Side-chain edits in a nanobody modeled against a Streptomyces acyl carrier protein

The starting design was a 112-residue nanobody (VHH) for which modeling found no reliable placement on its target, an acyl carrier protein from Streptomyces. All structures and binding effects described here were computed, and none was tested experimentally.

Target sequence: MSQDTTVRAAGTGDDASSGAIVTDVMVTITGLPPEVCARPTAALANDLGVDSLQLLEIVETLQGRLGIVVADEVTARVRSVADLQDAVARLMAPAS

Starting nanobody sequence: EVQLVESGGGLVQAGGSLRLSCVASGITLSGRVLAWYRQPPGNERDWVATIKRELTLYADSVKGRFTVSRDNAKNTLYLQMNSLEPEDTATYYCWDNRDQIWGQGTLVTVSS

A model of the two together, with the target as the first chain:
């Protein structure tokens, strides 16, 4: 947690969930506010303007930050914020 | 030196219109994700509108009344505000996502 500014995402970086990290990456890449990037029902393309190149950039950034590998098949199925959150959560969680 | 400078704020009656401008120097706005935020008196900064290439996005409270646009030749971001309500009273800021630069703000006061 470095400098605080006027923009603050949920999950300030402590034991932040994978969802908070997804939101932070999306804010960084899309430039949209955290409350928009965190809406599970938001369609990445139609609601947030995320094209295929930006989605790949988001996925690449998440892979680097989280130490995960997101298969191309998984990326191809992602349509909404919830899809992305769910994909990341599954890849971060060991089987219960 | 990189600067974003807002102008066009002022006092306006409810139902009126204003157009805000945000002129950039030291950076080129073309190709950037740009936004307007506002800070009502005594409150936190709230998102108003974003322009991302040809996509424009708006907070629910301003949708249909406000229009964000840019003129790349003038290196300027605009916010056209129509049907203004007293609840729109705030200091309005422009913001550049790429370098995370804020302007100084321009005050809009909407009287009833």
């Amino acid at each position: 947690m470095s400098q605080d500014t006027t923009v603050r995402a949920a999950g300030t970086g402590d034991d932040a969930s994978s969802g908070a990290i997804v939101t932070d990456v999306m804010v960084t890449i899309t430039g949209l506010p955290p409350e928009v990037c965190a809406r599970p029902t938001a369609a990445l393309a139609n609601d947030l303007g995320v094209d295929s190149l930006q989605l790949l950039e988001i996925v690449e950034t998440l892979q680097g930050r989280l130490g995960i590998v997101v298969a191309d098949e998984v990326t191809a199925r992602v349509r909404s914020v919830a899809d992305l959150q769910d994909a990341v959560a599954r890849l971060m969680a060991p089987a219960s | 030196e990189v600067q974003l400078v807002e102008s066009g704020g002022g006092l306006v009656q409810a139902g009126g219109s204003l157009r805000l401008s945000c002129v950039a120097s030291g950076i080129t706005l073309s190709g950037r994700v740009l936004a307007w935020y506002r800070q009502p008196p005594g409150n936190e900064r709230d998102w108003v509108a974003t322009i991302k290439r040809e996509l424009t996005l708006y907070a629910d409270s301003v949708k249909g009344r406000f229009t964000v646009s840019r003129d790349n030749a003038k290196n300027t971001l605009y916010l056209q505000m129509n049907s203004l309500e007293p609840e729109d009273t705030a200091t309005y800021y422009c913001w550049d996502n790429r370098d995370q630069i804020w302007g100084q703000g321009t005050l809009v006061t909407v009287s009833s």

Residues were numbered sequentially along each chain, not by an antibody scheme. Each step edited the current lead, initially the starting design, and was compared with it.

The first step combined R53->S and L55->N in the binder's CDR2, and the variant underperformed in silico. Neither it nor the starting design settled into a dependable pose, so contacts could not explain the difference. Both edits were dropped.

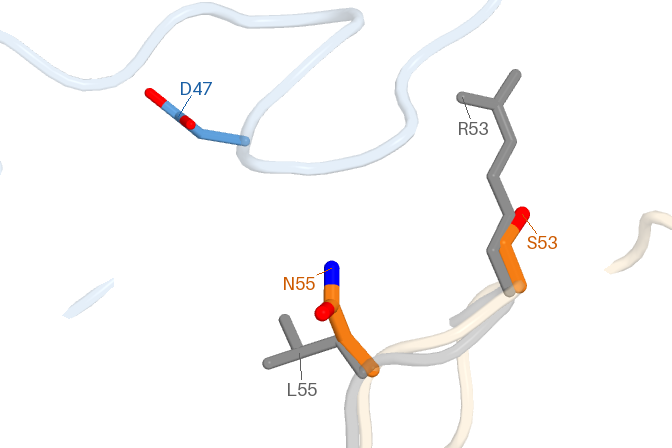
Binder edits R53->S and L55->N near target D47, with the old binder overlaid on the new pose, old side chains in gray, new ones in orange and target residues in blue. These views use one predicted model apiece and draw its polar contacts as dashes; a bond that most other predictions lack is treated as absent in the text.

The second step, L34->V in CDR1 with N97->Y in CDR3, was expected to enhance affinity. A defined pose emerged in which binder Y97 hydrogen-bonded to the backbone of target T28 and lay against T30 and G31, where a helix gives way to a loop. Binder V34 made no consistent contact. The tyrosine was the likelier contributor, although the edits were not separated. This variant became the current lead.

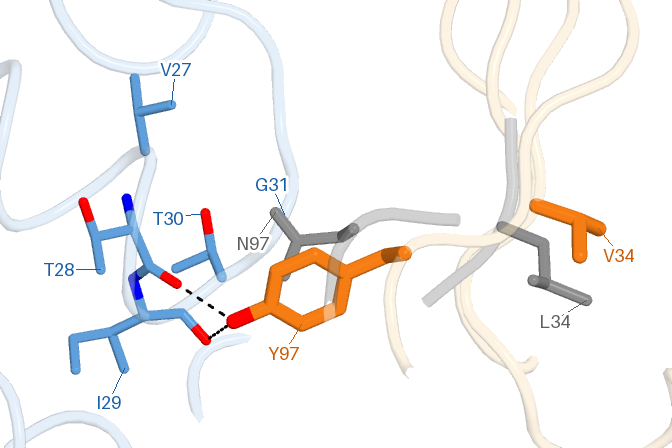
Binder edits N97->Y and L34->V, with target residues V27 to G31.

In the third step, A59->L in CDR2 and Y97->L scored far below the current lead. Binder A59 had not engaged the target, whereas Y97 had supplied ring packing and a hydrogen bond, and the variant could no longer be placed reliably. Losing the ring was a plausible cause, but an effect of L59 could not be excluded.

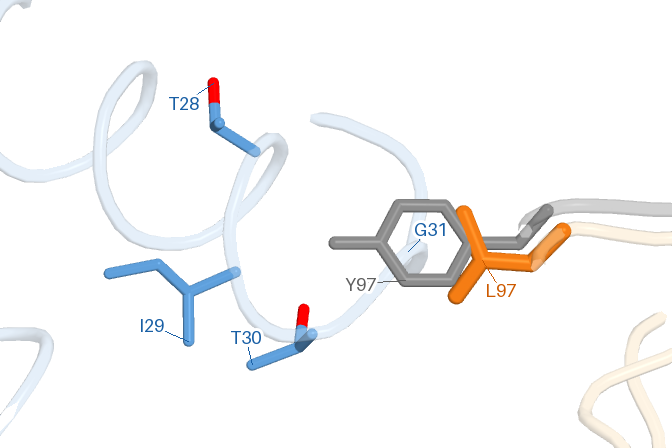
Binder edit Y97->L beside target T28, I29, T30 and G31.

The fourth step paired K52->R in CDR2 with Y97->N and was strongly disfavored by the calculation. Binder K52 had rested against target L32 while hydrogen-bonding to Q54 and the backbone of G49. Arginine kept the charge but ends in a broader group, and asparagine removed the ring at position 97. The pose became uncertain, and either edit could have been responsible.

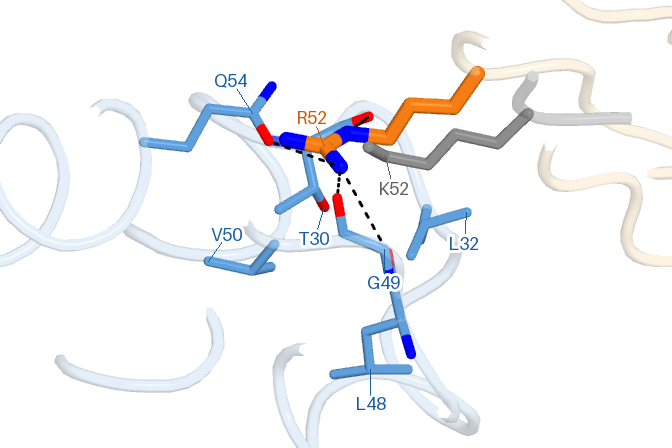
Binder edit K52->R, with target residues including L32, G49 and Q54.

The single CDR2 edit L57->F, made in the fifth step, outperformed the current lead by a wide margin in silico. Binder L57 had packed against target L32 and V36; phenylalanine kept those contacts and also reached D47 and L48. The larger ring probably covered this mostly hydrophobic patch more completely. Elsewhere, binder V33 gained packing with target G31 and binder Y97 with target T28, although binder K63 now lay near the similarly charged target R39. F57 was carried forward.

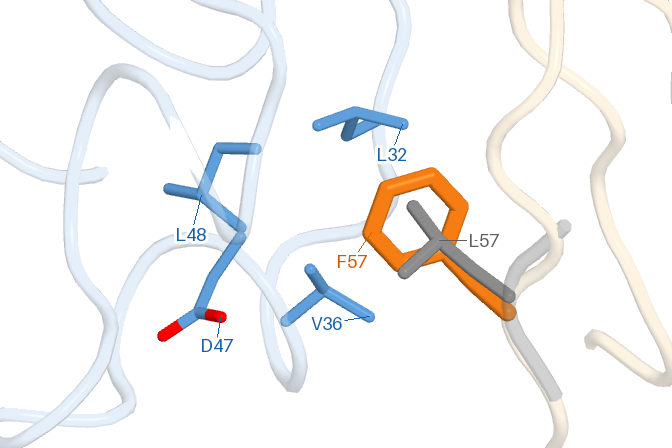
Binder edit L57->F among target L32, V36, D47 and L48.

In the sixth step, R53->Y with D99->E in CDR3 scored about level with the current lead. Binder R53 had hydrogen-bonded to the backbone of target G49, which tyrosine only grazed, while binder K52 gained packing against G49. Neither acidic residue at binder position 99 held a contact. The lost hydrogen bond was apparently unimportant or compensated, and the edits were not kept.

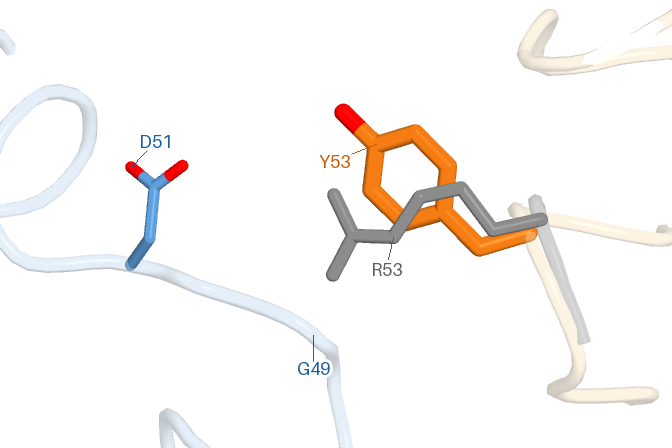
Binder edit R53->Y near target G49 and D51.

The seventh step introduced L55->I and Y97->F, which together were computed to be favorable. Binder L55 had packed against target L48, whereas isoleucine only brushed the stretch from N46 to G49. Binder Y97 had by then been hydrogen-bonding to the backbones of target T28 and I29. Phenylalanine gave up those bonds but packed along T28, I29, T30 and G31, suggesting that the ring mattered more than the hydroxyl. Both edits entered the current lead.

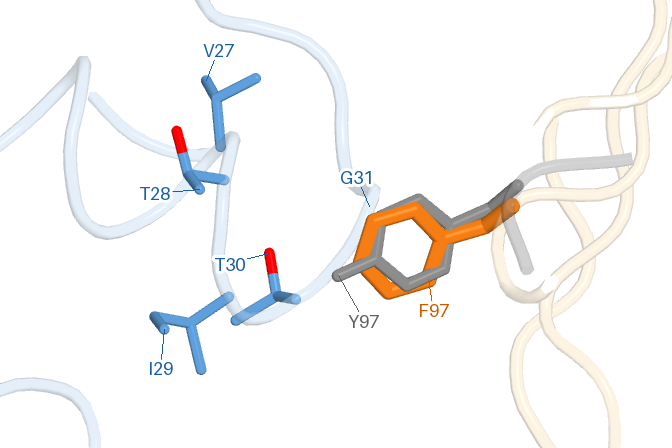
Binder edit Y97->F alongside target residues V27 to G31.

F97->D, the eighth step, was expected to reduce affinity. Of the target surface that the ring had covered, aspartate reached only G31. A short, charged side chain presumably could not replace the broad packing against the end of the helix.

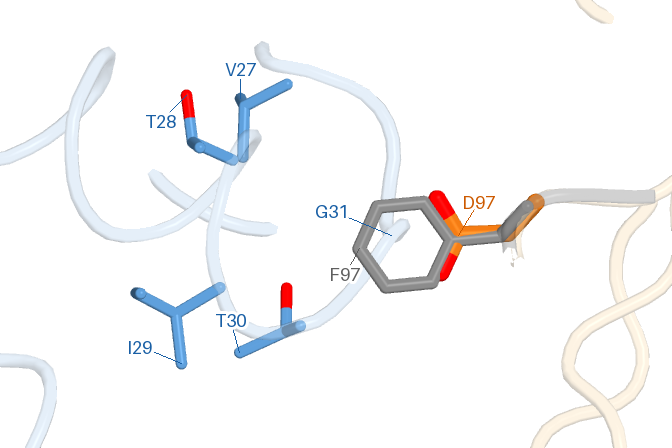
Binder edit F97->D, with target residues V27 to G31.

The ninth step, F97->N, underperformed badly in silico. Asparagine likewise retained only target G31, and new packing between binder K52 and target T30 did not make up the loss. Because a neutral residue also fell short, charge alone was unlikely to explain the aspartate result. The contacts did not show why asparagine fared worse.

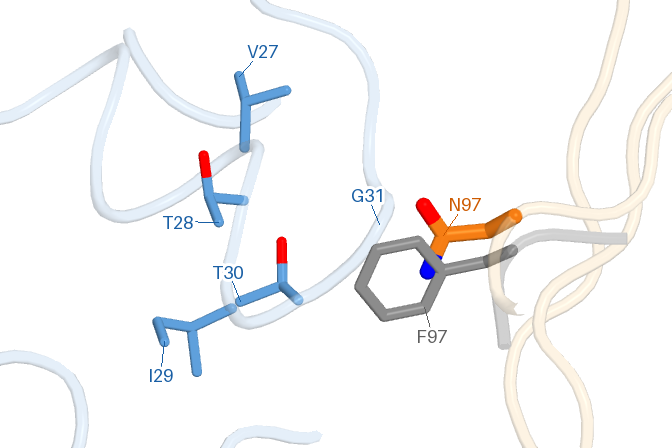
Binder edit F97->N, with target residues V27 to G31.

In the tenth step, K52->N with W95->T in CDR3 was computed to be highly unfavorable. The variant lacked a dependable pose. Asparagine was probably too short to reproduce the lysine's links to target L32, G49 and Q54. Binder W95 had made only glancing contact with target G31, but replacing so large a residue might have disturbed the nanobody itself, so the loss could not be assigned to either edit.

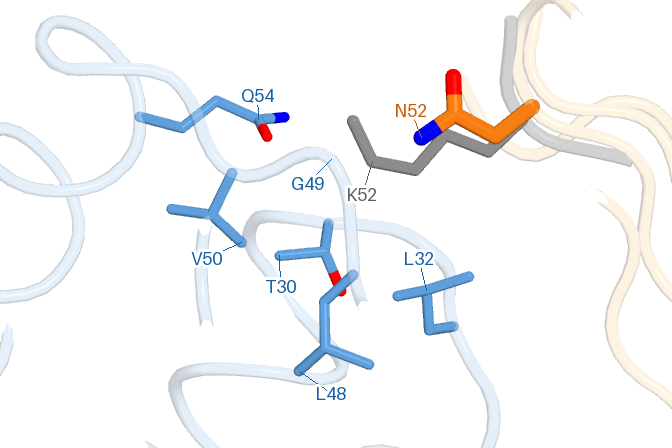
Binder edit K52->N near target L32, G49 and Q54, with the variant overlaid on the earlier design's pose.

The eleventh step, F97->V, scored far below the current lead. Valine kept the packing with target G31 but lost T28, I29 and T30. The like-charge approach of binder K63 to target R39 also disappeared, without rescuing the design. A small hydrophobic side chain thus seemed no substitute for the ring.

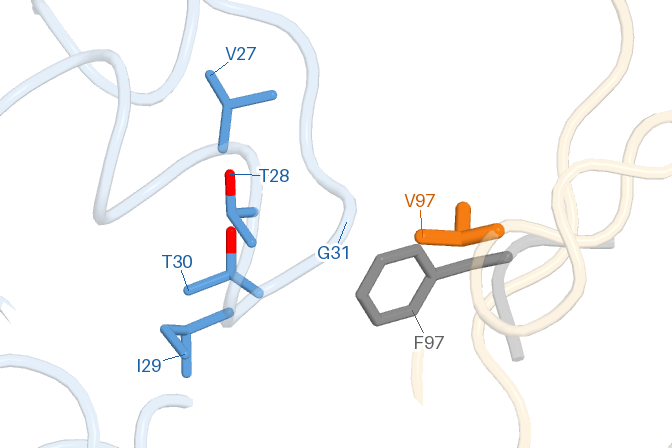
Binder edit F97->V, with target residues V27 to G31.

K52->Y, tested alone in the twelfth step, was expected to reduce affinity sharply. No reliable pose remained, which showed that replacing binder K52 could by itself unsettle the model. Lysine offers a flexible hydrocarbon stem for target L32 and a terminal amine for Q54 and the G49 backbone, an arrangement that a rigid ring probably could not match.

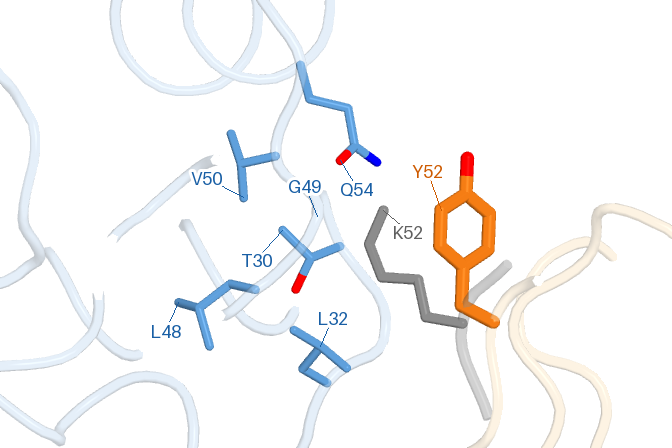
Binder edit K52->Y near target L32, G49 and Q54, with the variant overlaid on the earlier design's pose.

The calculation strongly disfavored the thirteenth step, F97->L. Where phenylalanine had lain along target T28 to G31, leucine left the complex without a settled arrangement. Since leucine is also sizable and hydrophobic, the flat aromatic shape appeared to be what suited this surface. The result also suggested that leucine at this position could have accounted for the third step.

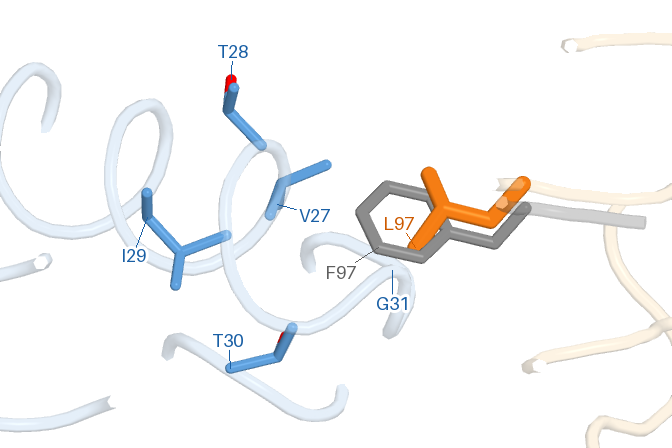
Binder edit F97->L, with target residues V27 to G31.

The fourteenth step combined V33->I in CDR1 with T50->V in CDR2 and underperformed in silico. Binder V33 had packed against target G31, but isoleucine only skimmed T30. Binder V50 packed against target P33, where threonine had lightly touched L32 and P33, and binder framework residue W47 gained a hydrogen bond to target E35. However, binder F97 lost its packing with target T28. The losses around the helix end may have outweighed the gains, although neither edit was tested alone.

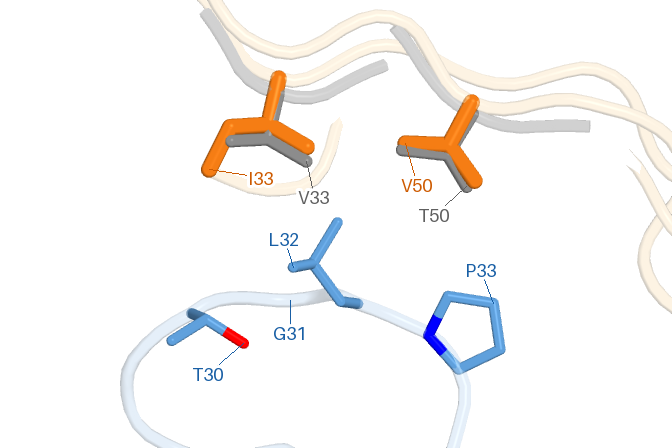
Binder edits T50->V and V33->I beside target T30, G31, L32 and P33.

In the fifteenth step, V33->A with F97->L scored far below the current lead. Both original side chains had packed against target G31, and the variant could not be positioned with confidence. F97->L had already had this effect alone, so the step revealed little about alanine at binder position 33.

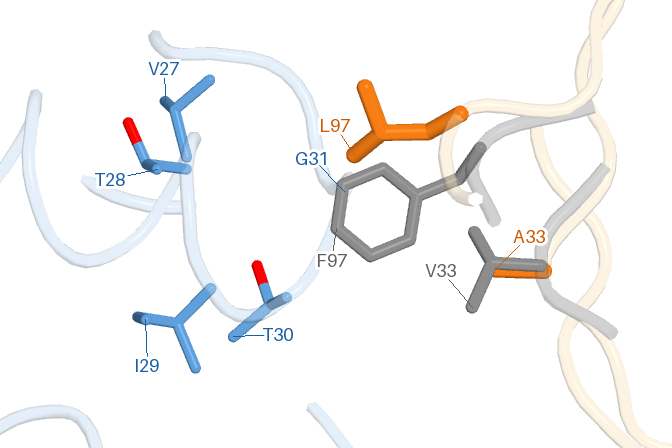
Binder edits F97->L and V33->A near target V27 to G31, with the variant overlaid on the earlier design's pose.

The sixteenth step, R53->G with Y58->F in CDR2, left the predicted affinity essentially unchanged. In the current lead, binder R53 formed a salt bridge with target D51, and glycine made no lasting contact in its place. Tyrosine and phenylalanine at binder position 58 both just grazed target R39. The salt bridge seemed to contribute little, perhaps because water competes for such charges. Neither edit was adopted.

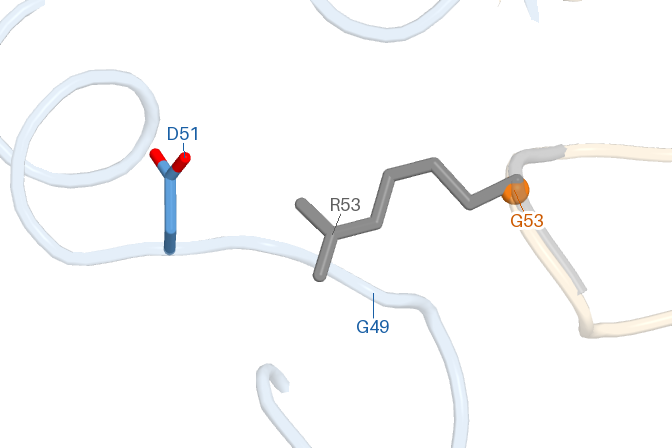
Binder edit R53->G near target G49 and D51.

The reversion I55->L, in the seventeenth step, was computed to be neutral. Leucine restored packing against target L48 in place of isoleucine's light contacts with N46 to G49. This equivalence implied that the gain in the seventh step had come mainly from Y97->F. The current lead kept I55.

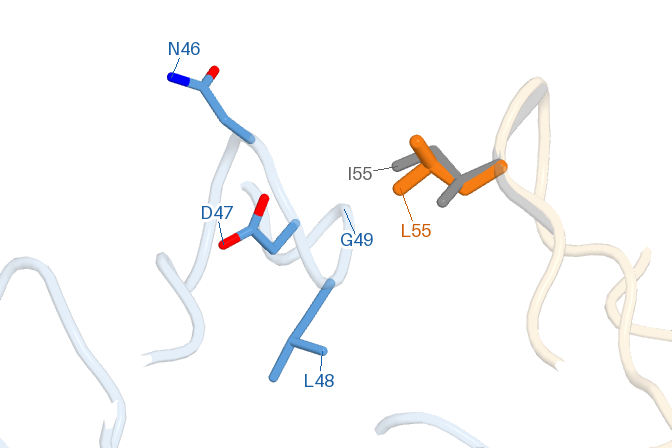
Binder edit I55->L beside target N46, D47, L48 and G49.

The best design overall was the one reached in the seventh step, which differed from the start by L34->V, L55->I, L57->F and N97->F. It far outperformed the starting design in silico and had a confidently modeled interface.

Final nanobody sequence: EVQLVESGGGLVQAGGSLRLSCVASGITLSGRVVAWYRQPPGNERDWVATIKREITFYADSVKGRFTVSRDNAKNTLYLQMNSLEPEDTATYYCWDFRDQIWGQGTLVTVSS

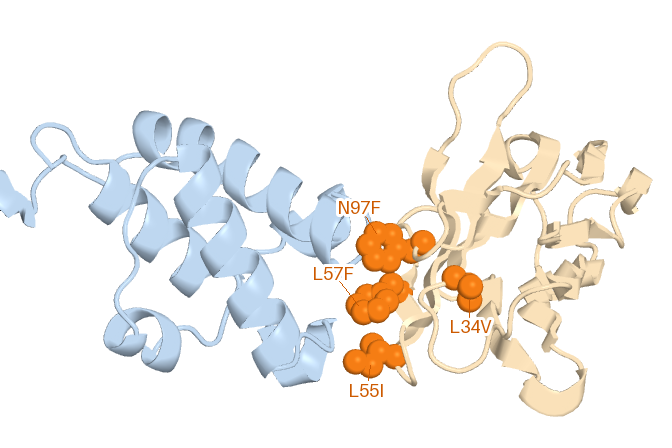
The whole final complex, with the target in pale blue, the binder in pale orange and side chains that differ from the start as orange spheres.

Overall, the predictions favored a binder that placed aromatic rings on either side of the target's G31 to P33 loop and a lysine beside it. Binder position 97 called for a flat ring along target T28 to G31, with phenylalanine apparently ahead of tyrosine. At binder position 57, phenylalanine was much preferred to leucine over target L32, V36, D47 and L48. Binder K52 was best retained to link target L32, G49 and Q54, although only its replacement by tyrosine was tested in isolation. Binder V33 against target G31 and binder W47 against target P33, E35 and V36 completed the packing, but their individual importance was not established.

The calculation was indifferent between leucine and isoleucine at binder position 55, tolerated loss of the R53 salt bridge in a paired edit, and accommodated binder K63 near target R39. The changes it most clearly advised against were aliphatic or small polar side chains at binder position 97 and giving up the lysine at position 52.